Target, a putative acetyltransferase from Symbiobacterium: MVEVRFWRLNDLPWLLHMAAVTDWEIMNPTDRAVARPEVVQANAHRNLLATLASPGGTAFVADDGGRPVGFLLIGIRPDDRTGEWQGYMADIYLLPEYRGKGIAKRLHEAGEWYLRQLGIRRITNWVHATNPLGQKASQARGFRVWGVMMEKLLTG

Starting design, an 86-residue minibinder: MAKLDKEEKKALEKAMKTVYDINHDGKYKGDEYWDIIAMEAFVIIRYLLIERLGFSEEDAQELKDNSKNEDNLKKFFKRIRKEYFK

Here is the predicted structure of the unmutated complex.
Amino acid sequence: MVEVRFWRLNDLPWLLHMAAVTDWEIMNPTDRAVARPEVVQANAHRNLLATLASPGGTAFVADDGGRPVGFLLIGIRPDDRTGEWQGYMADIYLLPEYRGKGIAKRLHEAGEWYLRQLGIRRITNWVHATNPLGQKASQARGFRVWGVMMEKLLTG
Amino acid sequence: MAKLDKEEKKALEKAMKTVYDINHDGKYKGDEYWDIIAMEAFVIIRYLLIERLGFSEEDAQELKDNSKNEDNLKKFFKRIRKEYFK
Repeated sequence: MVEVRFWRLNDLPWLLHMAAVTDWEIMNPTDRAVARPEVVQANAHRNLLATLASPGGTAFVADDGGRPVGFLLIGIRPDDRTGEWQGYMADIYLLPEYRGKGIAKRLHEAGEWYLRQLGIRRITNWVHATNPLGQKASQARGFRVWGVMMEKLLTG
Repeated sequence: MAKLDKEEKKALEKAMKTVYDINHDGKYKGDEYWDIIAMEAFVIIRYLLIERLGFSEEDAQELKDNSKNEDNLKKFFKRIRKEYFK
């Protein structure tokens, strides 16, 4: 019933919309305190488009009878220090009624298959410290903490 | 052999015009909103060239490399129109 497939051109309006929805839903408190909706939307659109416009960039769509219900955005980029080409899973989203049904696992498996076809041996993702469910889901898929990004708010 | 259908040809033509107009008309330069619109047009053109017309990544990269040079961009789009819009 639900199929996982490569994105198609007519998915693009849906993907642009859902990238913005995703960014709003996962925003940490520090970012939310200064967030402006139009800026968040523009940044989400830019990130999605830049990823899809890059060599190796793609998306998988979970499709229920012709209706997109989820996606996984995938990019390829060099490590900032070593230059090693690695994959990153930039966004993943499922509509709430499609969660808990193994669809996210199928999206991840499609992304891993794709990256293996390109010879990629390492995948990274980003999970905010305030998203313990996302951390647990990543660990269940075999991710482990590779590093931490830390913040310090400057006062006065 | 995949060919563009009617709607895909329309989308490609519109996207090519959008890239050309934004890069040619100076009143759009420096505006981040129009940069995003141009990025979307690039994604559309790139998708149709690679996924529907069988271009390599190298051929599709030619579009990006020429996007800021008006004459090269015109030459690129004229070739696409000649080859695929007969």

The site on the target is largely helical and nonpolar. Its helices contribute Leu9, Leu12, Leu16, Glu38, Ala42, His45, Arg46, Leu49, Ala50, Leu52 and Ala53, while its loops contribute Trp7, Arg8, Ser54, Pro55 and Gly56. The binder meets this surface mainly with its second helix. Both chains begin with an arginine at position 46, so it pays to watch which is meant.

Every complex described here is a computer model, and every outcome is a prediction drawn from those models, with nothing measured. Each variant carries one mutation and is compared with the working design, the best found up to that point.

Q: The binder's Tyr47, on the second helix, lies against the target's Trp7, Arg8 and Leu9. What happens with glutamine in place of Tyr47?

A: The variant underperforms the starting design in silico. Glutamine still reaches the target's Trp7 and Leu9 but misses Arg8. The binder's Glu51 gains a hydrogen bond to the backbone of the target's Leu9, while the binder's Met39, Val43 and Arg46 each give up a contact. A flexible amide probably covers this patch less well than a broad aromatic ring.

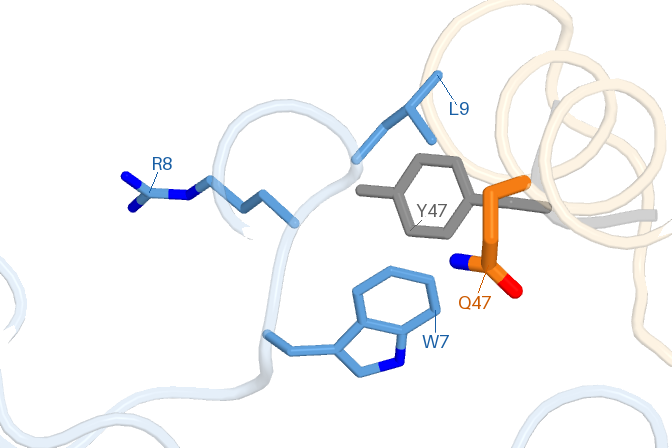
Glutamine (orange, the new side chain) in place of the binder's Tyr47 (gray, the old), with the target's Trp7, Arg8 and Leu9 in blue. In every panel, a dashed line is a polar contact in that particular model; the discussion ignores those that don't recur across predictions.

Q: On the binder's third helix, Glu57 touches the target's Pro55. How does tryptophan in place of Glu57 fare?

A: It performs about level with the starting design and is not kept. The indole spreads over the target's Ala53, Ser54 and Pro55, and the binder's Glu32 comes to touch the target's Arg46. However, the binder's Arg46 loses its hydrogen bond to the target's Ser54 backbone, so gains and losses may cancel.

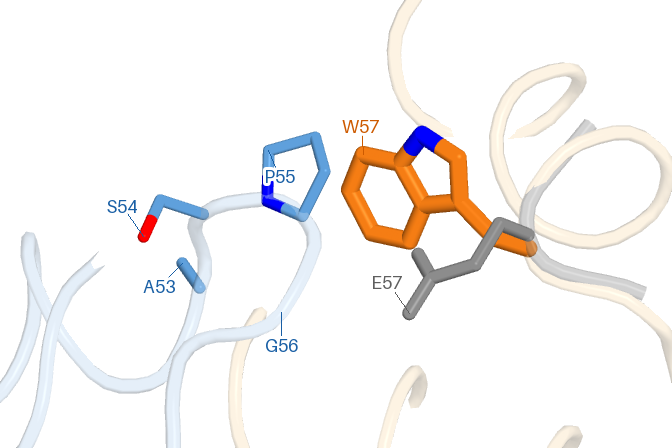
Tryptophan in place of the binder's Glu57, shown with the target's Ala53, Ser54, Pro55 and Gly56.

Q: The binder's Arg46, on the second helix, rests against the target's Ala53 and hydrogen-bonds to the backbone of Leu52, Ala53 and Ser54. What does phenylalanine in place of Arg46 do?

A: This variant underperforms by a wide margin, and the model cannot place it reliably on the target. The target's helix ends here, and the end of a helix typically exposes carbonyl oxygens that welcome a positively charged hydrogen-bond donor. Phenylalanine offers neither charge nor donor, which likely removes an anchor.

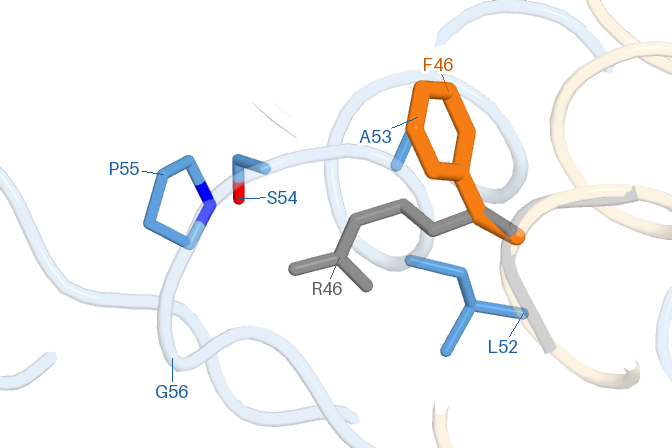
Phenylalanine in place of the binder's Arg46, overlaid on the earlier design's pose beside the target's Leu52 through Gly56.

Q: Back at the binder's Glu57, which touches the target's Pro55, what comes of reversing the charge with arginine in place of Glu57?

A: The prediction is essentially unchanged, and glutamate stays. Arginine only grazes the target's Gly56, Gly57 and Tyr114, and the binder's Arg46 loses its bonds to the backbone of the target's Leu52 and Ser54. With an acid, a base and an aromatic all faring alike, position 57 appears to be a tolerant edge of the interface.

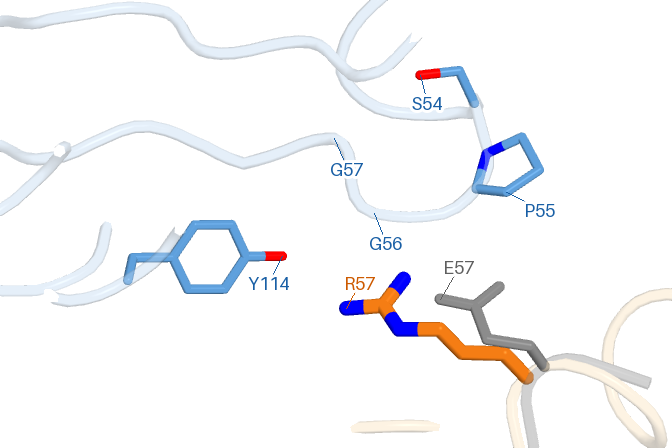
Arginine in place of the binder's Glu57, shown with the target's Ser54, Pro55, Gly56, Gly57 and Tyr114.

Q: Ser67, on the binder's third helix, has no lasting contact with the target. What is the effect of alanine in place of Ser67?

A: The variant outperforms the starting design in silico and becomes the working design. Alanine does not engage the target either, so contacts cannot explain the gain. It favors helices more than serine does and may steady the binder's own fold.

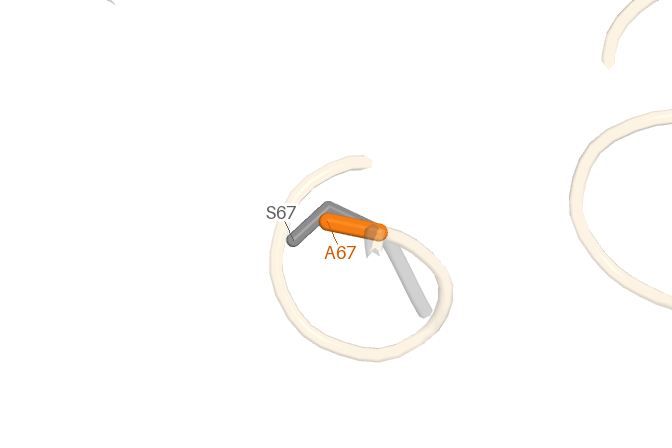
Alanine in place of the binder's Ser67, with no target residue near enough to draw.

Q: In the working design, the binder's Arg46 touches the target's Ala53 and bonds to the backbone of Ala53 and Ser54. How does lysine in place of Arg46 compare?

A: Lysine outperforms arginine and is carried forward alongside Ala67. It keeps those contacts and also bonds to the target's Leu52 backbone. Elsewhere, the binder's Tyr33 meets the target's Ala42, its Val43 reaches the target's Trp7, and its Asp35 forms a salt bridge with the target's Arg46. Lysine retains the charge and donor ability that phenylalanine lacks, and its compact tip may fit the helix end in a way that seats the whole binder better.

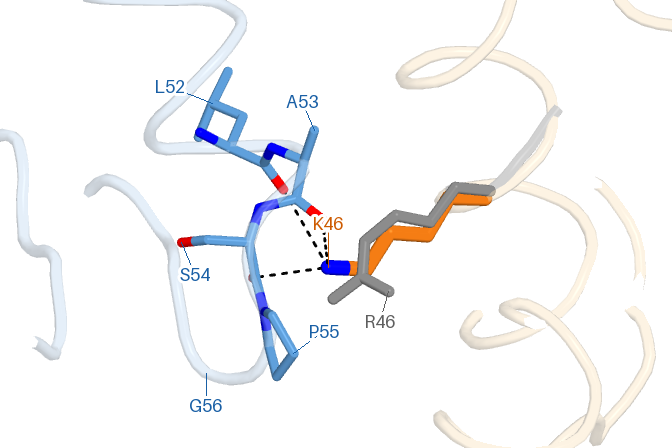
Lysine in place of the binder's Arg46, shown with the target's Leu52 through Gly56.

Q: The binder's Tyr47 still lies against the target's Trp7, Arg8 and Leu9. What about a nonpolar substitute, methionine in place of Tyr47?

A: It underperforms the working design heavily. Like glutamine, methionine keeps the target's Trp7 and Leu9 but lets go of Arg8. Since both a polar and a nonpolar chain fall short, the shape and reach of tyrosine seem to matter more than hydrophobicity alone.

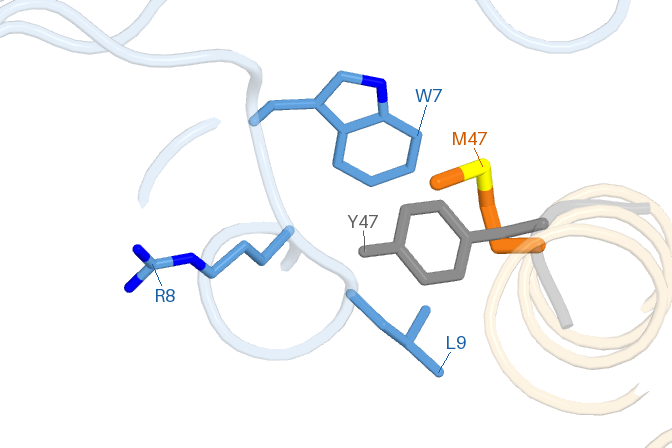
Methionine in place of the binder's Tyr47, shown with the target's Trp7, Arg8 and Leu9.

Q: Early in the binder's second helix, Ile36 nestles against the target's Ala42, His45 and Arg46. What follows from glutamine in place of Ile36?

A: The variant underperforms severely in silico, and no dependable binding arrangement emerges. Isoleucine's branched hydrocarbon suits the target's small alanine and the nonpolar stem of its arginine. An amide there would probably be shielded from water without finding partners to compensate.

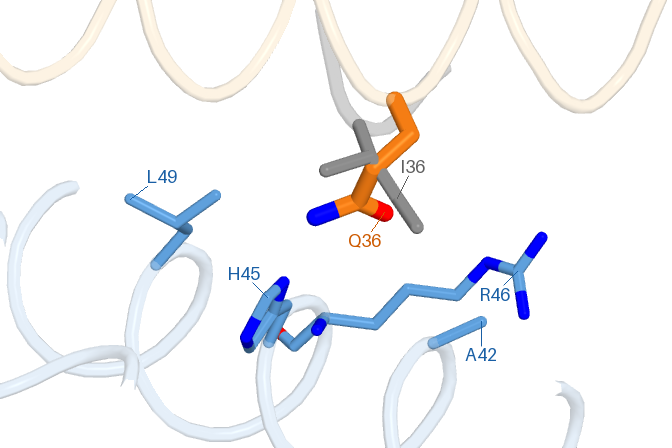
Glutamine in place of the binder's Ile36, overlaid on the earlier design's pose beside the target's Ala42, His45, Arg46 and Leu49.

Q: One turn further along, the binder's Glu40 leans on the target's Leu49. How does arginine in place of Glu40 perform?

A: It falls far behind the working design. Arginine touches the target's Leu16 as well as Leu49, and the binder's Glu32 gains a salt bridge to the target's Arg46, while the binder's Tyr33 slips off the target's Ala42. These shifts hardly account for so large a drop. Losing the acid, or bringing a long cation up against leucines, may be responsible.

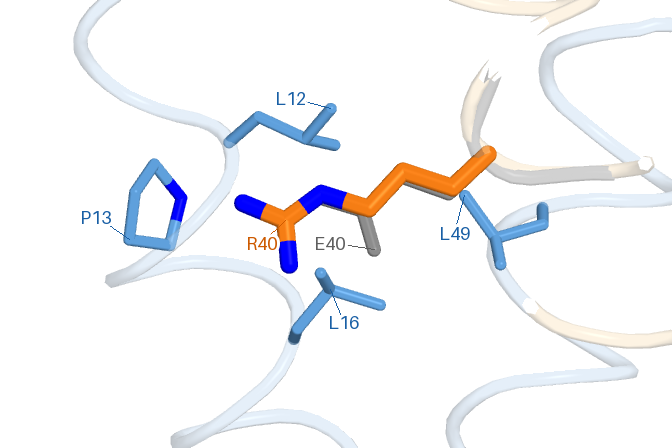
Arginine in place of the binder's Glu40, shown with the target's Leu12, Pro13, Leu16 and Leu49.

Q: Phe42, on the binder's second helix, touches the target's Ala53. What happens with the larger tryptophan in place of Phe42?

A: Tryptophan underperforms phenylalanine and makes no persistent contact with the target. The binder's Glu32 takes over from Asp35 in pairing with the target's Arg46, its Tyr33 leaves the target's Ala42, and its Lys46 loses the bond to the target's Leu52. The bulkier ring may be nudging the helix out of position.

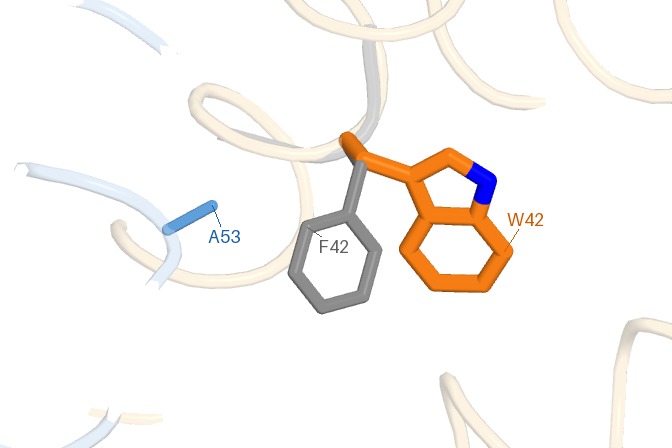
Tryptophan in place of the binder's Phe42, shown with the target's Ala53.

Q: The binder's Glu40 is a charged residue resting on the target's nonpolar Leu49. What is predicted for leucine in place of Glu40?

A: The variant underperforms by a large margin. Leucine still touches the target's Leu49, but the binder's Ile44 and Leu48 both come away from the target's Leu9. The binder's Ala11 and Lys14 instead meet the target's Asn10 and Pro13, suggesting a shifted pose. Arginine and leucine both remove the carboxylate, so it may help orient the binder in a way that glutamate's own contacts do not reveal.

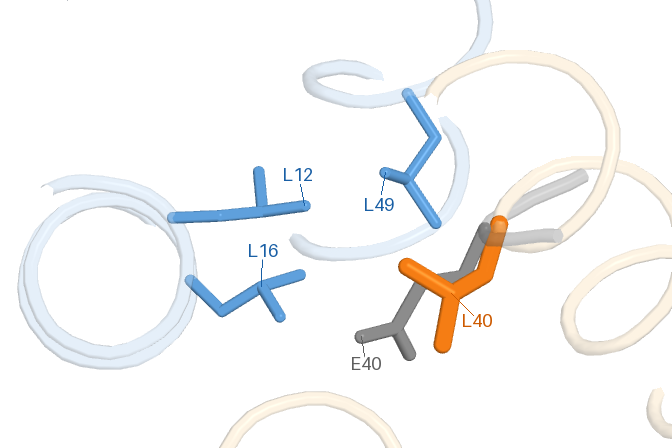
Leucine in place of the binder's Glu40, shown with the target's Leu12, Leu16 and Leu49.

Q: Returning to the binder's Phe42 and its contact with the target's Ala53, how does the smaller leucine in place of Phe42 do?

A: The two are roughly tied in silico, and phenylalanine remains. Leucine loses the contact with the target's Ala53 at no evident cost. That contact therefore looks dispensable, and tryptophan's trouble more likely comes from its bulk.

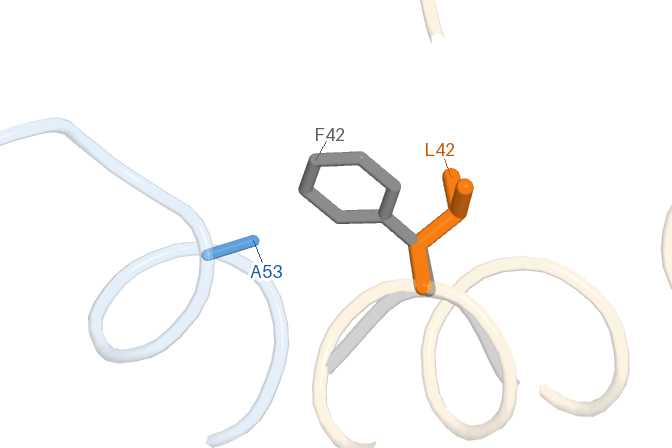
Leucine in place of the binder's Phe42, shown with the target's Ala53.

Q: In the loop leading into the binder's second helix, Tyr33 touches the target's Ala42. What does methionine in place of Tyr33 bring?

A: It underperforms the working design. Methionine does not settle against the target, and a new salt bridge from the binder's Glu32 to the target's Arg46 fails to make up the difference. A rigid ring may cover this end of the site more reliably than a flexible chain.

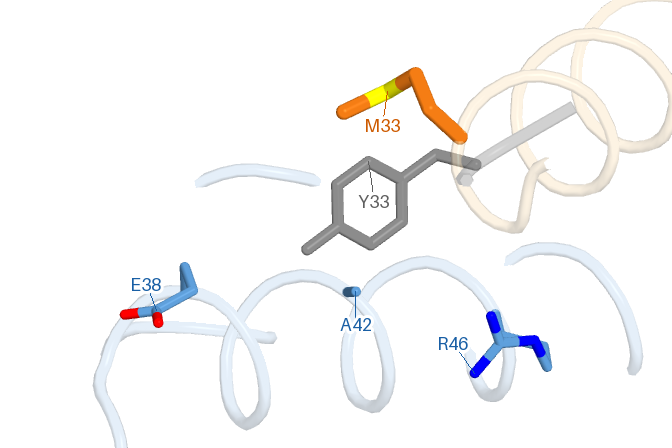
Methionine in place of the binder's Tyr33, shown with the target's Glu38, Ala42 and Arg46.

Q: Met39, on the binder's second helix, lies across the target's Arg46, Leu49 and Ala50. What is the result of leucine in place of Met39?

A: This variant outperforms the working design in silico and replaces it. Leucine keeps the target's Leu49 and Ala50 but no longer reaches its Arg46. The gain thus seems to come from fit, since leucine suits a helix well and has less flexibility to give up when it meets a nonpolar patch.

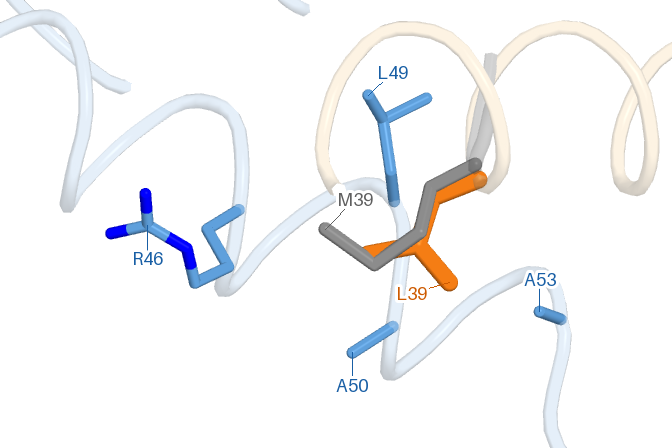
Leucine in place of the binder's Met39, shown with the target's Arg46, Leu49, Ala50 and Ala53.

Q: Glu83, on the binder's fourth helix, stays clear of the target. What happens with lysine in place of Glu83?

A: Performance holds about even, and the mutation is not adopted. Lysine also stays clear, so the charge at this position probably matters little to the interface.

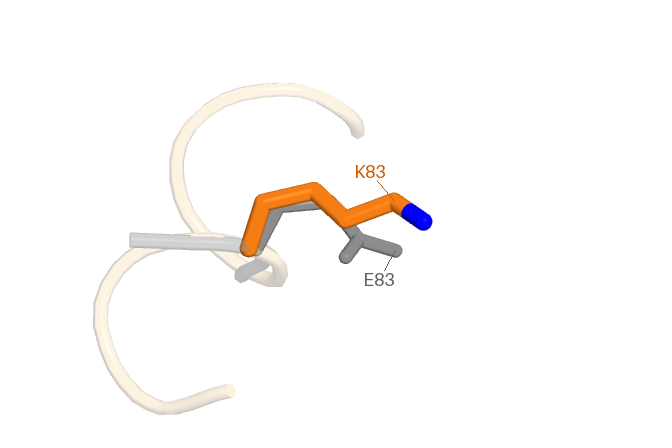
Lysine in place of the binder's Glu83, with no target residue within drawing range.

Q: Ala2, in the loop at the binder's N-terminus, has no regular partner on the target. How does glycine in place of Ala2 fare?

A: It makes no appreciable difference in silico, and alanine is retained. Glycine finds no partner either, and extra flexibility at a chain end is likely harmless.

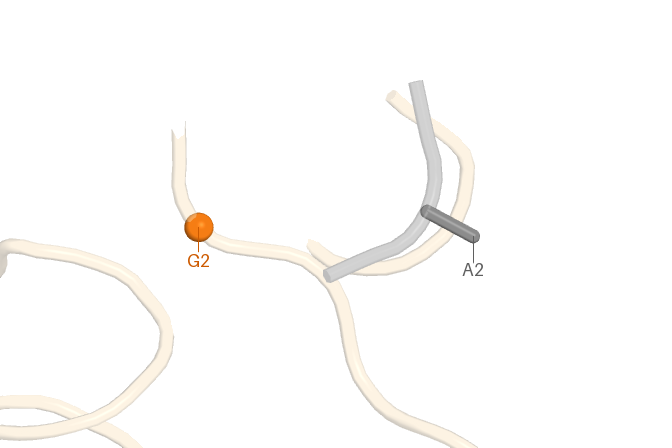
Glycine in place of the binder's Ala2, with the earlier binder overlaid on the new pose and no target residue close enough to show.

The best design overall combines alanine in place of Ser67, lysine in place of Arg46 and leucine in place of Met39. It far outperforms the starting design in silico, and its interface is modeled with confidence.

Final design: MAKLDKEEKKALEKAMKTVYDINHDGKYKGDEYWDIIALEAFVIIKYLLIERLGFSEEDAQELKDNAKNEDNLKKFFKRIRKEYFK

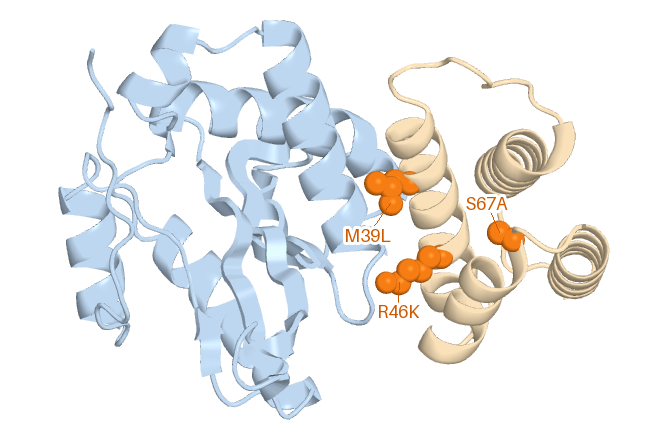
The whole final complex, with the target in pale blue, the binder in pale orange and the side chains that differ from the start as orange spheres.

For this target, the predictions favor a binder helix with a nonpolar face and a positively charged anchor. Binder position 46 needs a hydrogen-bond donor for the backbone of the target's Leu52, Ala53 and Ser54, with lysine preferred to arginine. Tyrosine at 47 suits the target's Trp7, Arg8 and Leu9, isoleucine at 36 suits its Ala42 and Arg46, and leucine at 39 suits its Leu49 and Ala50. The binder's Val43, Ile44 and Leu48 complete the nonpolar face and its Asp35 pairs with the target's Arg46, though none of these is varied here. The models also prefer tyrosine at 33, glutamate at 40 and, away from the interface, alanine at 67.

The predictions argue against phenylalanine at binder position 46, a polar amide at 36, flexible substitutes for the tyrosines at 33 and 47, arginine or leucine at 40, and tryptophan's bulk at 42. Positions 2, 57 and 83 accept the mutations tried. Touching more of the target is no guarantee of a better prediction, and the designs that do best keep these key side chains seated together.